# Substitutions in a minibinder against a cohesin domain-containing protein

The target was a cohesin domain-containing protein from unclassified Acidobacteriota, possibly just one domain of it. The site spanned several strands and neighbouring loops, offering nonpolar side chains, exposed backbone and an arginine near the end of the chain.

Target sequence: MRVGSGPYTVPISVAGASRLSTITISVTYNPALVRVRSVQEGTFMRQGGIAPAFNSQVDEKSGRIDIVITRPGDQTGASTAGLLAAILLEPLAAGTGSLAVTGSATVPGGASAPLQFLPAGITVR

Starting binder, 68 residues: SDAYEEQERILREFMRENRRRFGPLMRRDPELKNFNDFMRFVVRGDPEYQRLFDEFLLYFARKMREEQ

Predicted starting complex, target first:
């Protein structure tokens, strides 16, 4: 990424998912390097024509994004792969940082499900 | 290198292996040049780009396992 360019769209994505009903995501970033312009809903949790509840909060002081996605009343869950969310970033200053992405998921009925994110490192020049 | 650069590299490989699908899209959308452009089309809600992104994720996950 380059200062003065952008915005850059960074995907938060999942692969190998099995029947996910609720997903919670926490993203940490360096707010001195990038500004979050927006957090956009992905299509993964819309599988089967479900309209998910998508909520996000950005704490620009600490550099944290919290995202909760829920498939209300669904007994099927979302599977395989897709985009969970997209973060539009605006570069502010040169440096090396990362988006540290963590989270958890449940299947219908509330049991924990495995969740692995694809890597999301960034460099601003 | 960072994850965005890795996604860029692997997307170029994915596009080479899927020219039948990307050829018409690149003619329709000549501004498609890099991973960031690809993501803009995906987020904008173009159905063919959304399908290709889901396939790209499976391709990417497989490539990362093979490369470690």
């Amino acid at each position: 990424m380059r200062v003065g360019s952008g915005p850059y769209t960074v995907p938060i994505s999942v692969a190998g998912a099995s029947r996910l009903s609720t997903i919670t995501i926490s993203v940490t970033y360096n707010p001195a390097l990038v500004r979050v312009r927006s957090v956009q809903e992905g299509t993964f949790m819309r599988q089967g024509g479900i309209a998910p509840a998508f909520n996000s909060q950005v704490d620009e002081k600490s550099g944290r994004i919290d995202i909760v996605i829920t498939r209300p009343g669904d007994q099927t869950g979302a599977s395989t792969a897709g985009l969970l969310a997209a973060i539009l970033l605006e570069p502010l200053a040169a440096g090396t940082g990362s988006l540290a992405v963590t989270g958890s998921a449940t299947v219908p009925g509330g049991a924990s499900a495995p969740l692995q994110f694809l890597p999301a490192g960034i460099t601003v020049r | 290198s960072d994850a965005y650069e890795e996604q860029e590299r692997i997307l170029r490989e994915f596009m080479r292996e899927n020219r039948r699908r990307f050829g018409p899209l690149m003619r329709r959308d000549p501004e498609l040049k890099n991973f960031n452009d690809f993501m803009r089309f995906v987020v904008r809600g173009d159905p063919e780009y959304q399908r290709l992104f889901d396939e790209f994720l499976l391709y990417f996950a497989r490539k990362m396992r093979e490369e470690q």

All structures and binding outcomes here were computed, and none came from an assay. Each trial was made on the baseline, meaning the best design up to that point.

## Helix 3 and the target strands

Trial 1 combined F35V and R40M, and the predicted interface was much less stable. Binder Phe35 had rested against target Pro11, whereas valine found no steady contact. Binder position 40 only grazed target Thr9 as either arginine or methionine. The missing ring was the likelier cause, though neither substitution was tested alone.

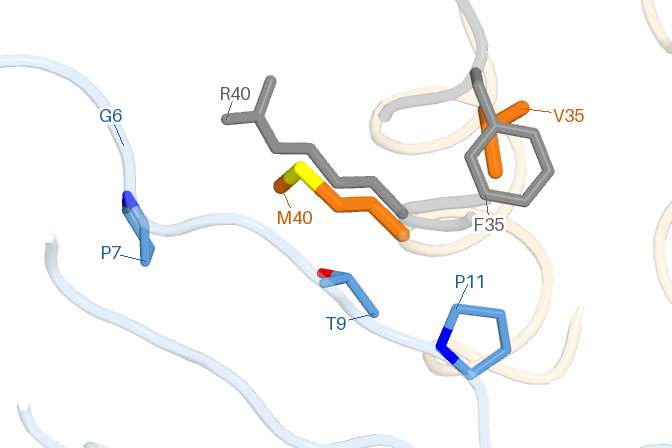
F35V and R40M beside target Gly6, Pro7, Thr9 and Pro11, with old side chains gray, new ones orange and target residues blue. Throughout, dashed lines are the polar contacts of just the one model drawn; the description keeps to bonds found in a majority of the models.

Trial 2, V43A, was flagged as probably binding far more loosely than the baseline. Binder Val43 had packed against target Gln40, which alanine hardly reached. Binder Ala3 also lost its backbone hydrogen bond to target Gly121, suggesting that removing two methyl groups from helix 3 could disturb the seating of helix 1.

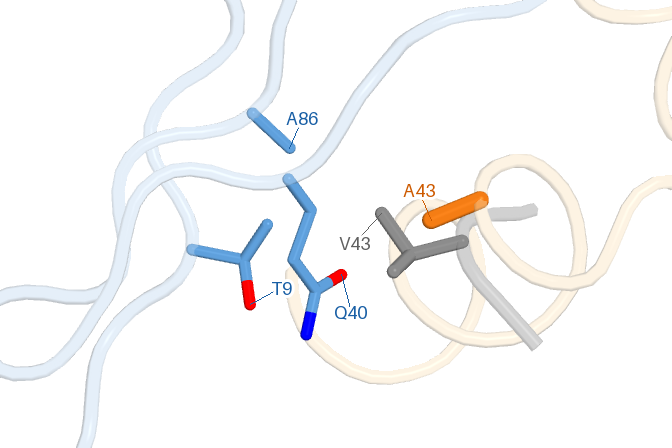
V43A beside target Thr9, Gln40 and Ala86.

With V42W in trial 3, the binder's modelled hold loosened. Valine had only brushed target Leu83, while tryptophan lay against target Gly42, Thr43 and Leu83. However, binder Ala3 and Tyr4 lost hydrogen bonds to the target backbone, so the extra bulk may have come at the expense of fit elsewhere.

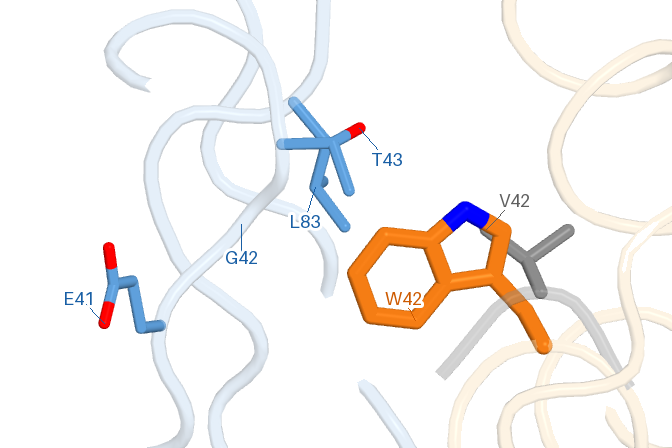
V42W beside target Glu41, Gly42, Thr43 and Leu83.

## Helices 3 and 4 around target Pro11 and Leu118

After F35V and F60Y in trial 4, the computed interface was far less stable. The binder's Phe35 and Phe60 had covered target Pro11 and Leu118, respectively. The variant could not be placed reliably, so its contacts offered no explanation, and the effect of the tyrosine hydroxyl remained unknown.

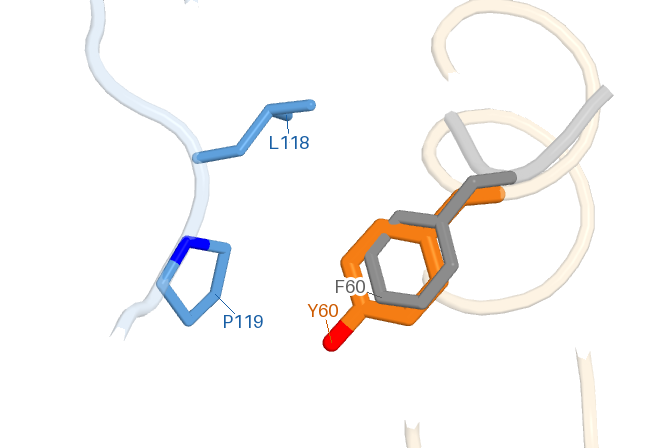
F60Y beside target Leu118 and Pro119.

Trial 5 paired V42M with F60L, and binding was predicted to be much looser. Binder Met42 made fuller contact with target Leu83, but Leu60 scarcely reached target Leu118, where phenylalanine had packed. Losing that broad nonpolar face may have mattered, although the methionine could also have contributed.

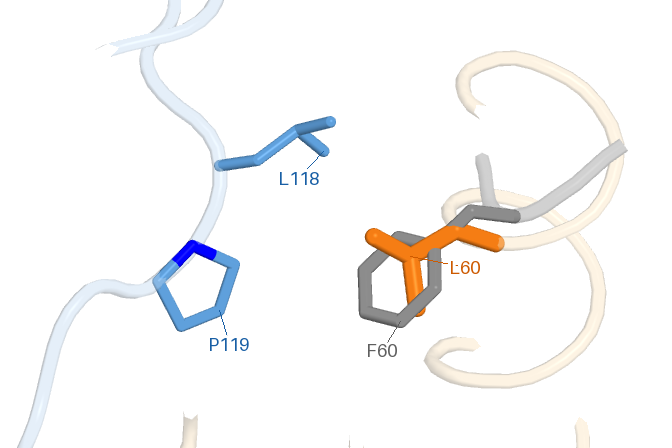
F60L beside target Leu118 and Pro119.

With F35G alone in trial 6, the predicted hold weakened sharply. Glycine kept no steady contact in place of the ring on target Pro11, and binder Ala3 and Tyr4 lost hydrogen bonds to target Gly121 and Thr9. Aromatic rings stack well against proline, so lost packing was a plausible cause, perhaps compounded by glycine's tendency to destabilize helices.

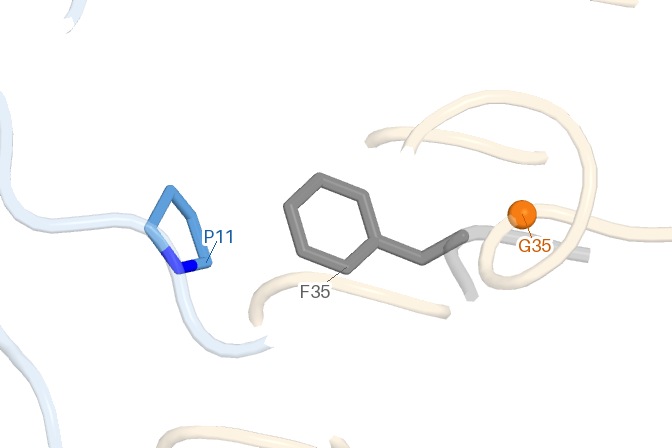
F35G beside target Pro11.

Trial 7 introduced F53M and L58A, leaving a less stable modelled interface. Binder Phe53 had pressed against target Pro11 and Leu83, which methionine only skimmed. Binder Leu58 had covered target Thr80 and Ala81, while alanine made no lasting contact. Both substitutions thinned the packing, and their costs could not be separated.

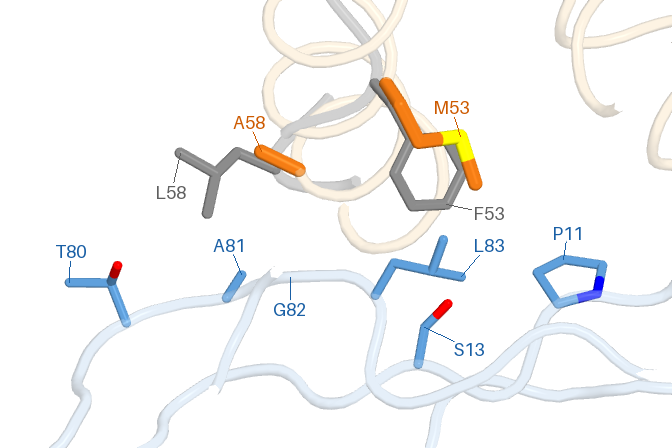
F53M and L58A beside target Pro11, Thr80, Ala81 and Leu83.

Trial 8, L57W with L58Q, was expected to bind more loosely than the baseline. Binder Trp57 kept leucine's contacts with target Ser13 and Leu118 but lost those with Ala81 and Gly82. Binder Gln58 retained target Ala81 and gave up Thr80. A bulky ring and a polar amide may have fitted these small residues less well than two leucines.

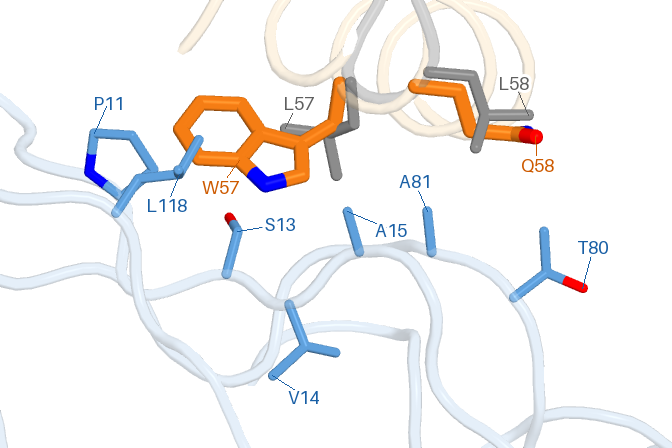
L57W and L58Q beside target Ser13, Thr80, Ala81 and Leu118.

With L57V and A61M in trial 9, the predicted hold tightened, and both substitutions entered the baseline. Binder Val57 kept target Ala81 and Leu118 while releasing Ser13 and Gly82. Binder Met61 packed against target Ala15 and Leu118, where alanine had merely grazed Ala15. The two positions lay about a helical turn apart, so shrinking one and lengthening the other may have distributed nonpolar bulk better, but neither was tested alone.

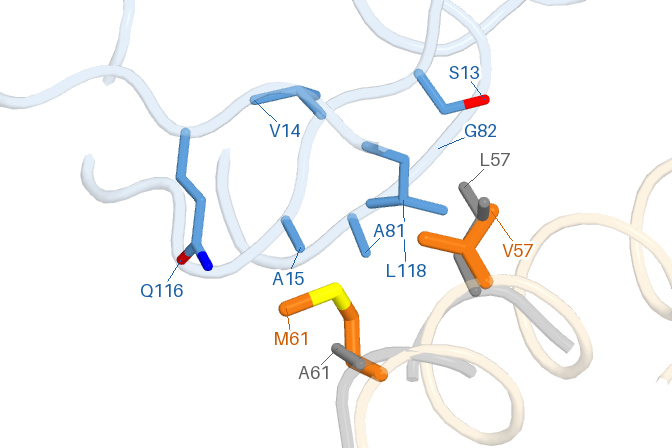
L57V and A61M beside target Ser13, Ala15, Ala81, Gly82 and Leu118.

## The strand face and the backbone around target Thr9

After N36Y and V57E in trial 10, the predicted interface was much less stable than the new baseline's. Binder Asn36 had hydrogen-bonded to the backbone of target Pro7 and Thr9, and binder Val57 had touched target Ala81 and Leu118. No dependable pose emerged, so crowding by tyrosine and an unfavorable charge on a nonpolar patch remained conjectures.

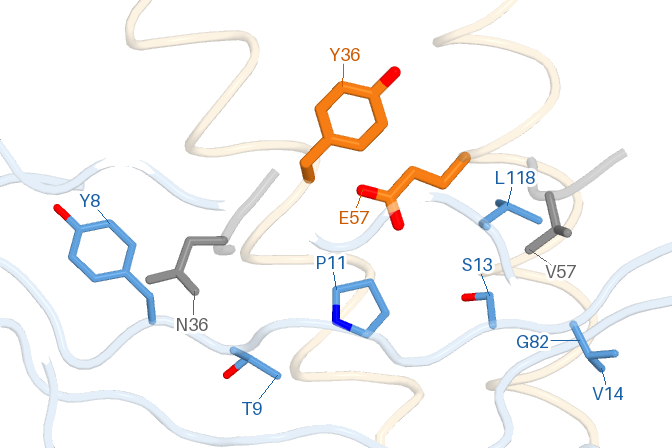
N36Y and V57E, with the variant laid onto the earlier pose, beside target Tyr8, Thr9, Ser13 and Leu118.

Trial 11, F35R with V42L, was flagged as probably far looser. A charged side chain replaced the ring on target Pro11, and leucine replaced the valine that had brushed target Leu83. The binder's placement was too uncertain to interpret, though the result matched the earlier trials that removed its Phe35.

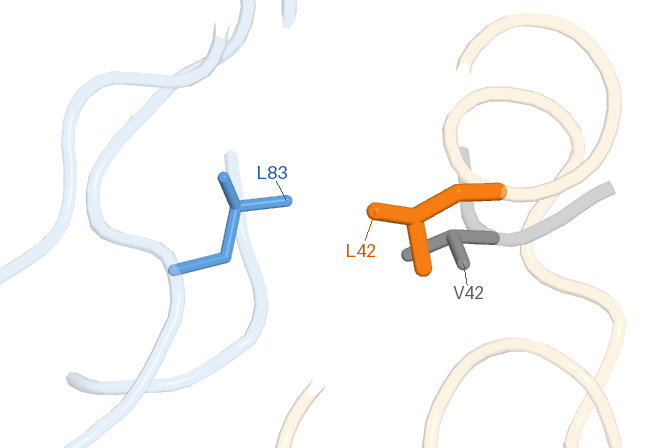
V42L beside target Leu83.

With N36E in trial 12, the computed hold was essentially unchanged, and the baseline kept asparagine. Glutamate lost the hydrogen bond to target Pro7, but still touched target Tyr8 and bonded to both the backbone and side chain of Thr9. One set of polar contacts apparently compensated for the other.

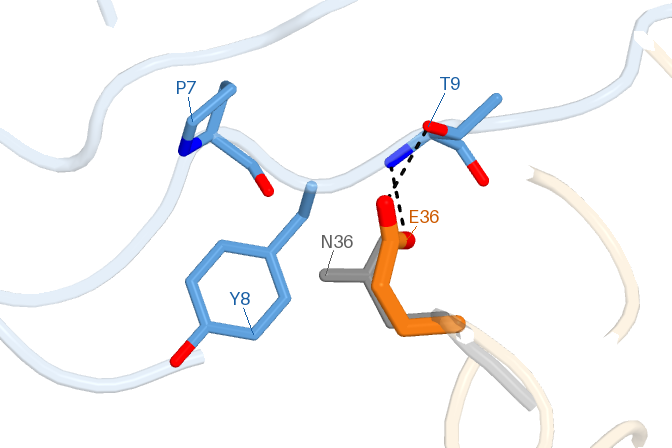
N36E beside target Pro7, Tyr8 and Thr9.

## The binder's N-terminus and the target's C-terminal stretch

Trial 13 combined D2Y and D54L, and the modelled interface was far less stable. Binder Asp2 had hydrogen-bonded to the backbone and side chain of target Thr123. Tyr2 instead lay on target Pro119 and made a backbone hydrogen bond with Gly121, contacts that binder Ala3 lost, suggesting that the N-terminus had slipped along the target. Binder Leu54 packed against target Ala81, which aspartate had only grazed, and its share in the outcome was unclear.

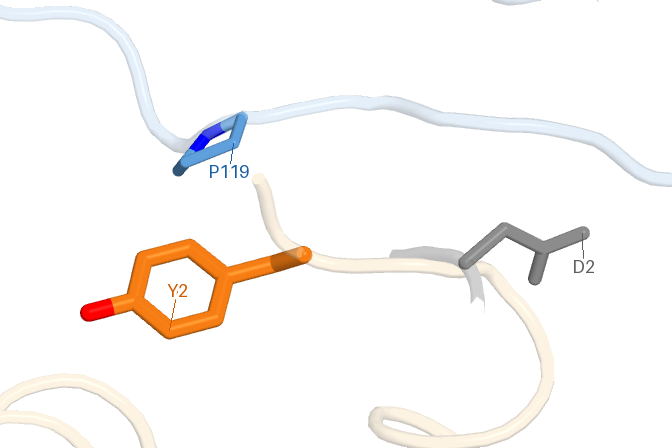
D2Y beside target Pro119, with the old binder laid onto the new pose.

Trial 14, Q7Y, was predicted to bind more tightly and was carried into the baseline. Binder Gln7 had hydrogen-bonded to the backbone of target Pro119. Tyrosine kept that bond and added packing against target Pro11 and Leu118, plausibly because it combined a hydrogen-bond donor with a nonpolar ring. Nearby, binder Asp2 traded its bond to the target Thr123 side chain for a salt bridge with Arg125, and binder Tyr4 switched backbone partners from target Gly121 to Thr9.

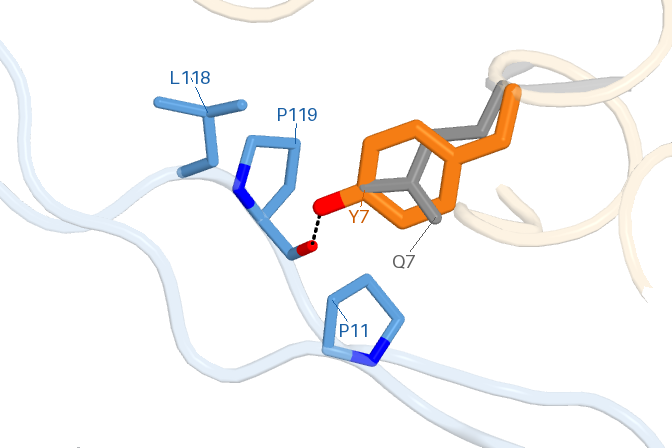
Q7Y beside target Pro11, Leu118 and Pro119.

With Y7M and F35S in trial 15, the expected hold loosened greatly. Binder Met7 still touched target Pro11 but lost Leu118 and, lacking a side-chain donor, the bond to Pro119. Binder Ser35 made no steady contact where phenylalanine had met target Pro11. Two rings left that proline together, so neither substitution could take all the blame.

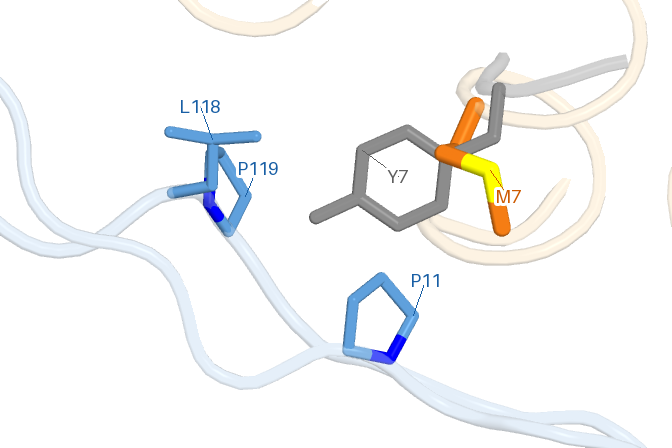
Y7M beside target Pro11, Leu118 and Pro119.

After D2Y alone in trial 16, the predicted interface was less stable. Binder Asp2 had touched target Ile122, bonded to the Thr123 backbone and paired with Arg125. Tyrosine found no lasting partner, suggesting that a small, charged acceptor suited this spot better than a large, neutral ring.

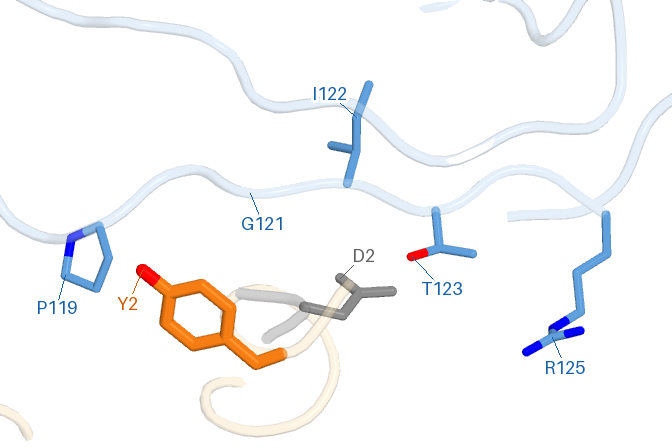
D2Y beside target Pro119, Gly121, Ile122, Thr123 and Arg125.

## The whole interface

The best design came from trial 14 and carried Q7Y, L57V and A61M. It was predicted to bind far better than the starting design, with a confidently modelled interface.

Final sequence: SDAYEEYERILREFMRENRRRFGPLMRRDPELKNFNDFMRFVVRGDPEYQRLFDEFVLYFMRKMREEQ

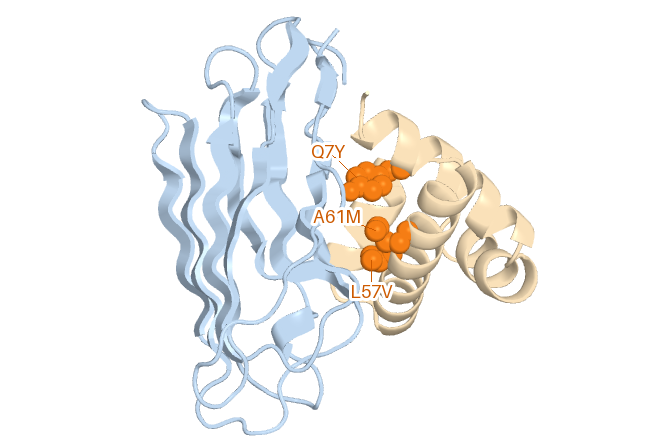
The final complex, with the target pale blue, the binder pale orange and the Q7Y, L57V and A61M side chains as orange spheres.

The predictions favored aromatic rings around target Pro11, supplied by binder Tyr7, Phe35 and Phe53, with Tyr7 also bonding to the target Pro119 backbone. They favored nonpolar cover of target Leu118 by binder Val57, Phe60 and Met61, and of target Thr80 and Ala81 by binder Leu58, although all the helix 4 evidence came from paired substitutions. On helix 3, valine was preferred over alanine at position 43, against target Gln40.

Among polar contacts, the models favored binder Asp2 beside target Thr123 and Arg125, and accepted either asparagine or glutamate at binder position 36 for bonding to target Thr9. They argued against removing binder Phe35, trimming Val43, or placing large rings at positions 2 and 42. Added bulk fared best where it extended nonpolar packing while keeping the backbone of binder Ala3 paired with target Gly121.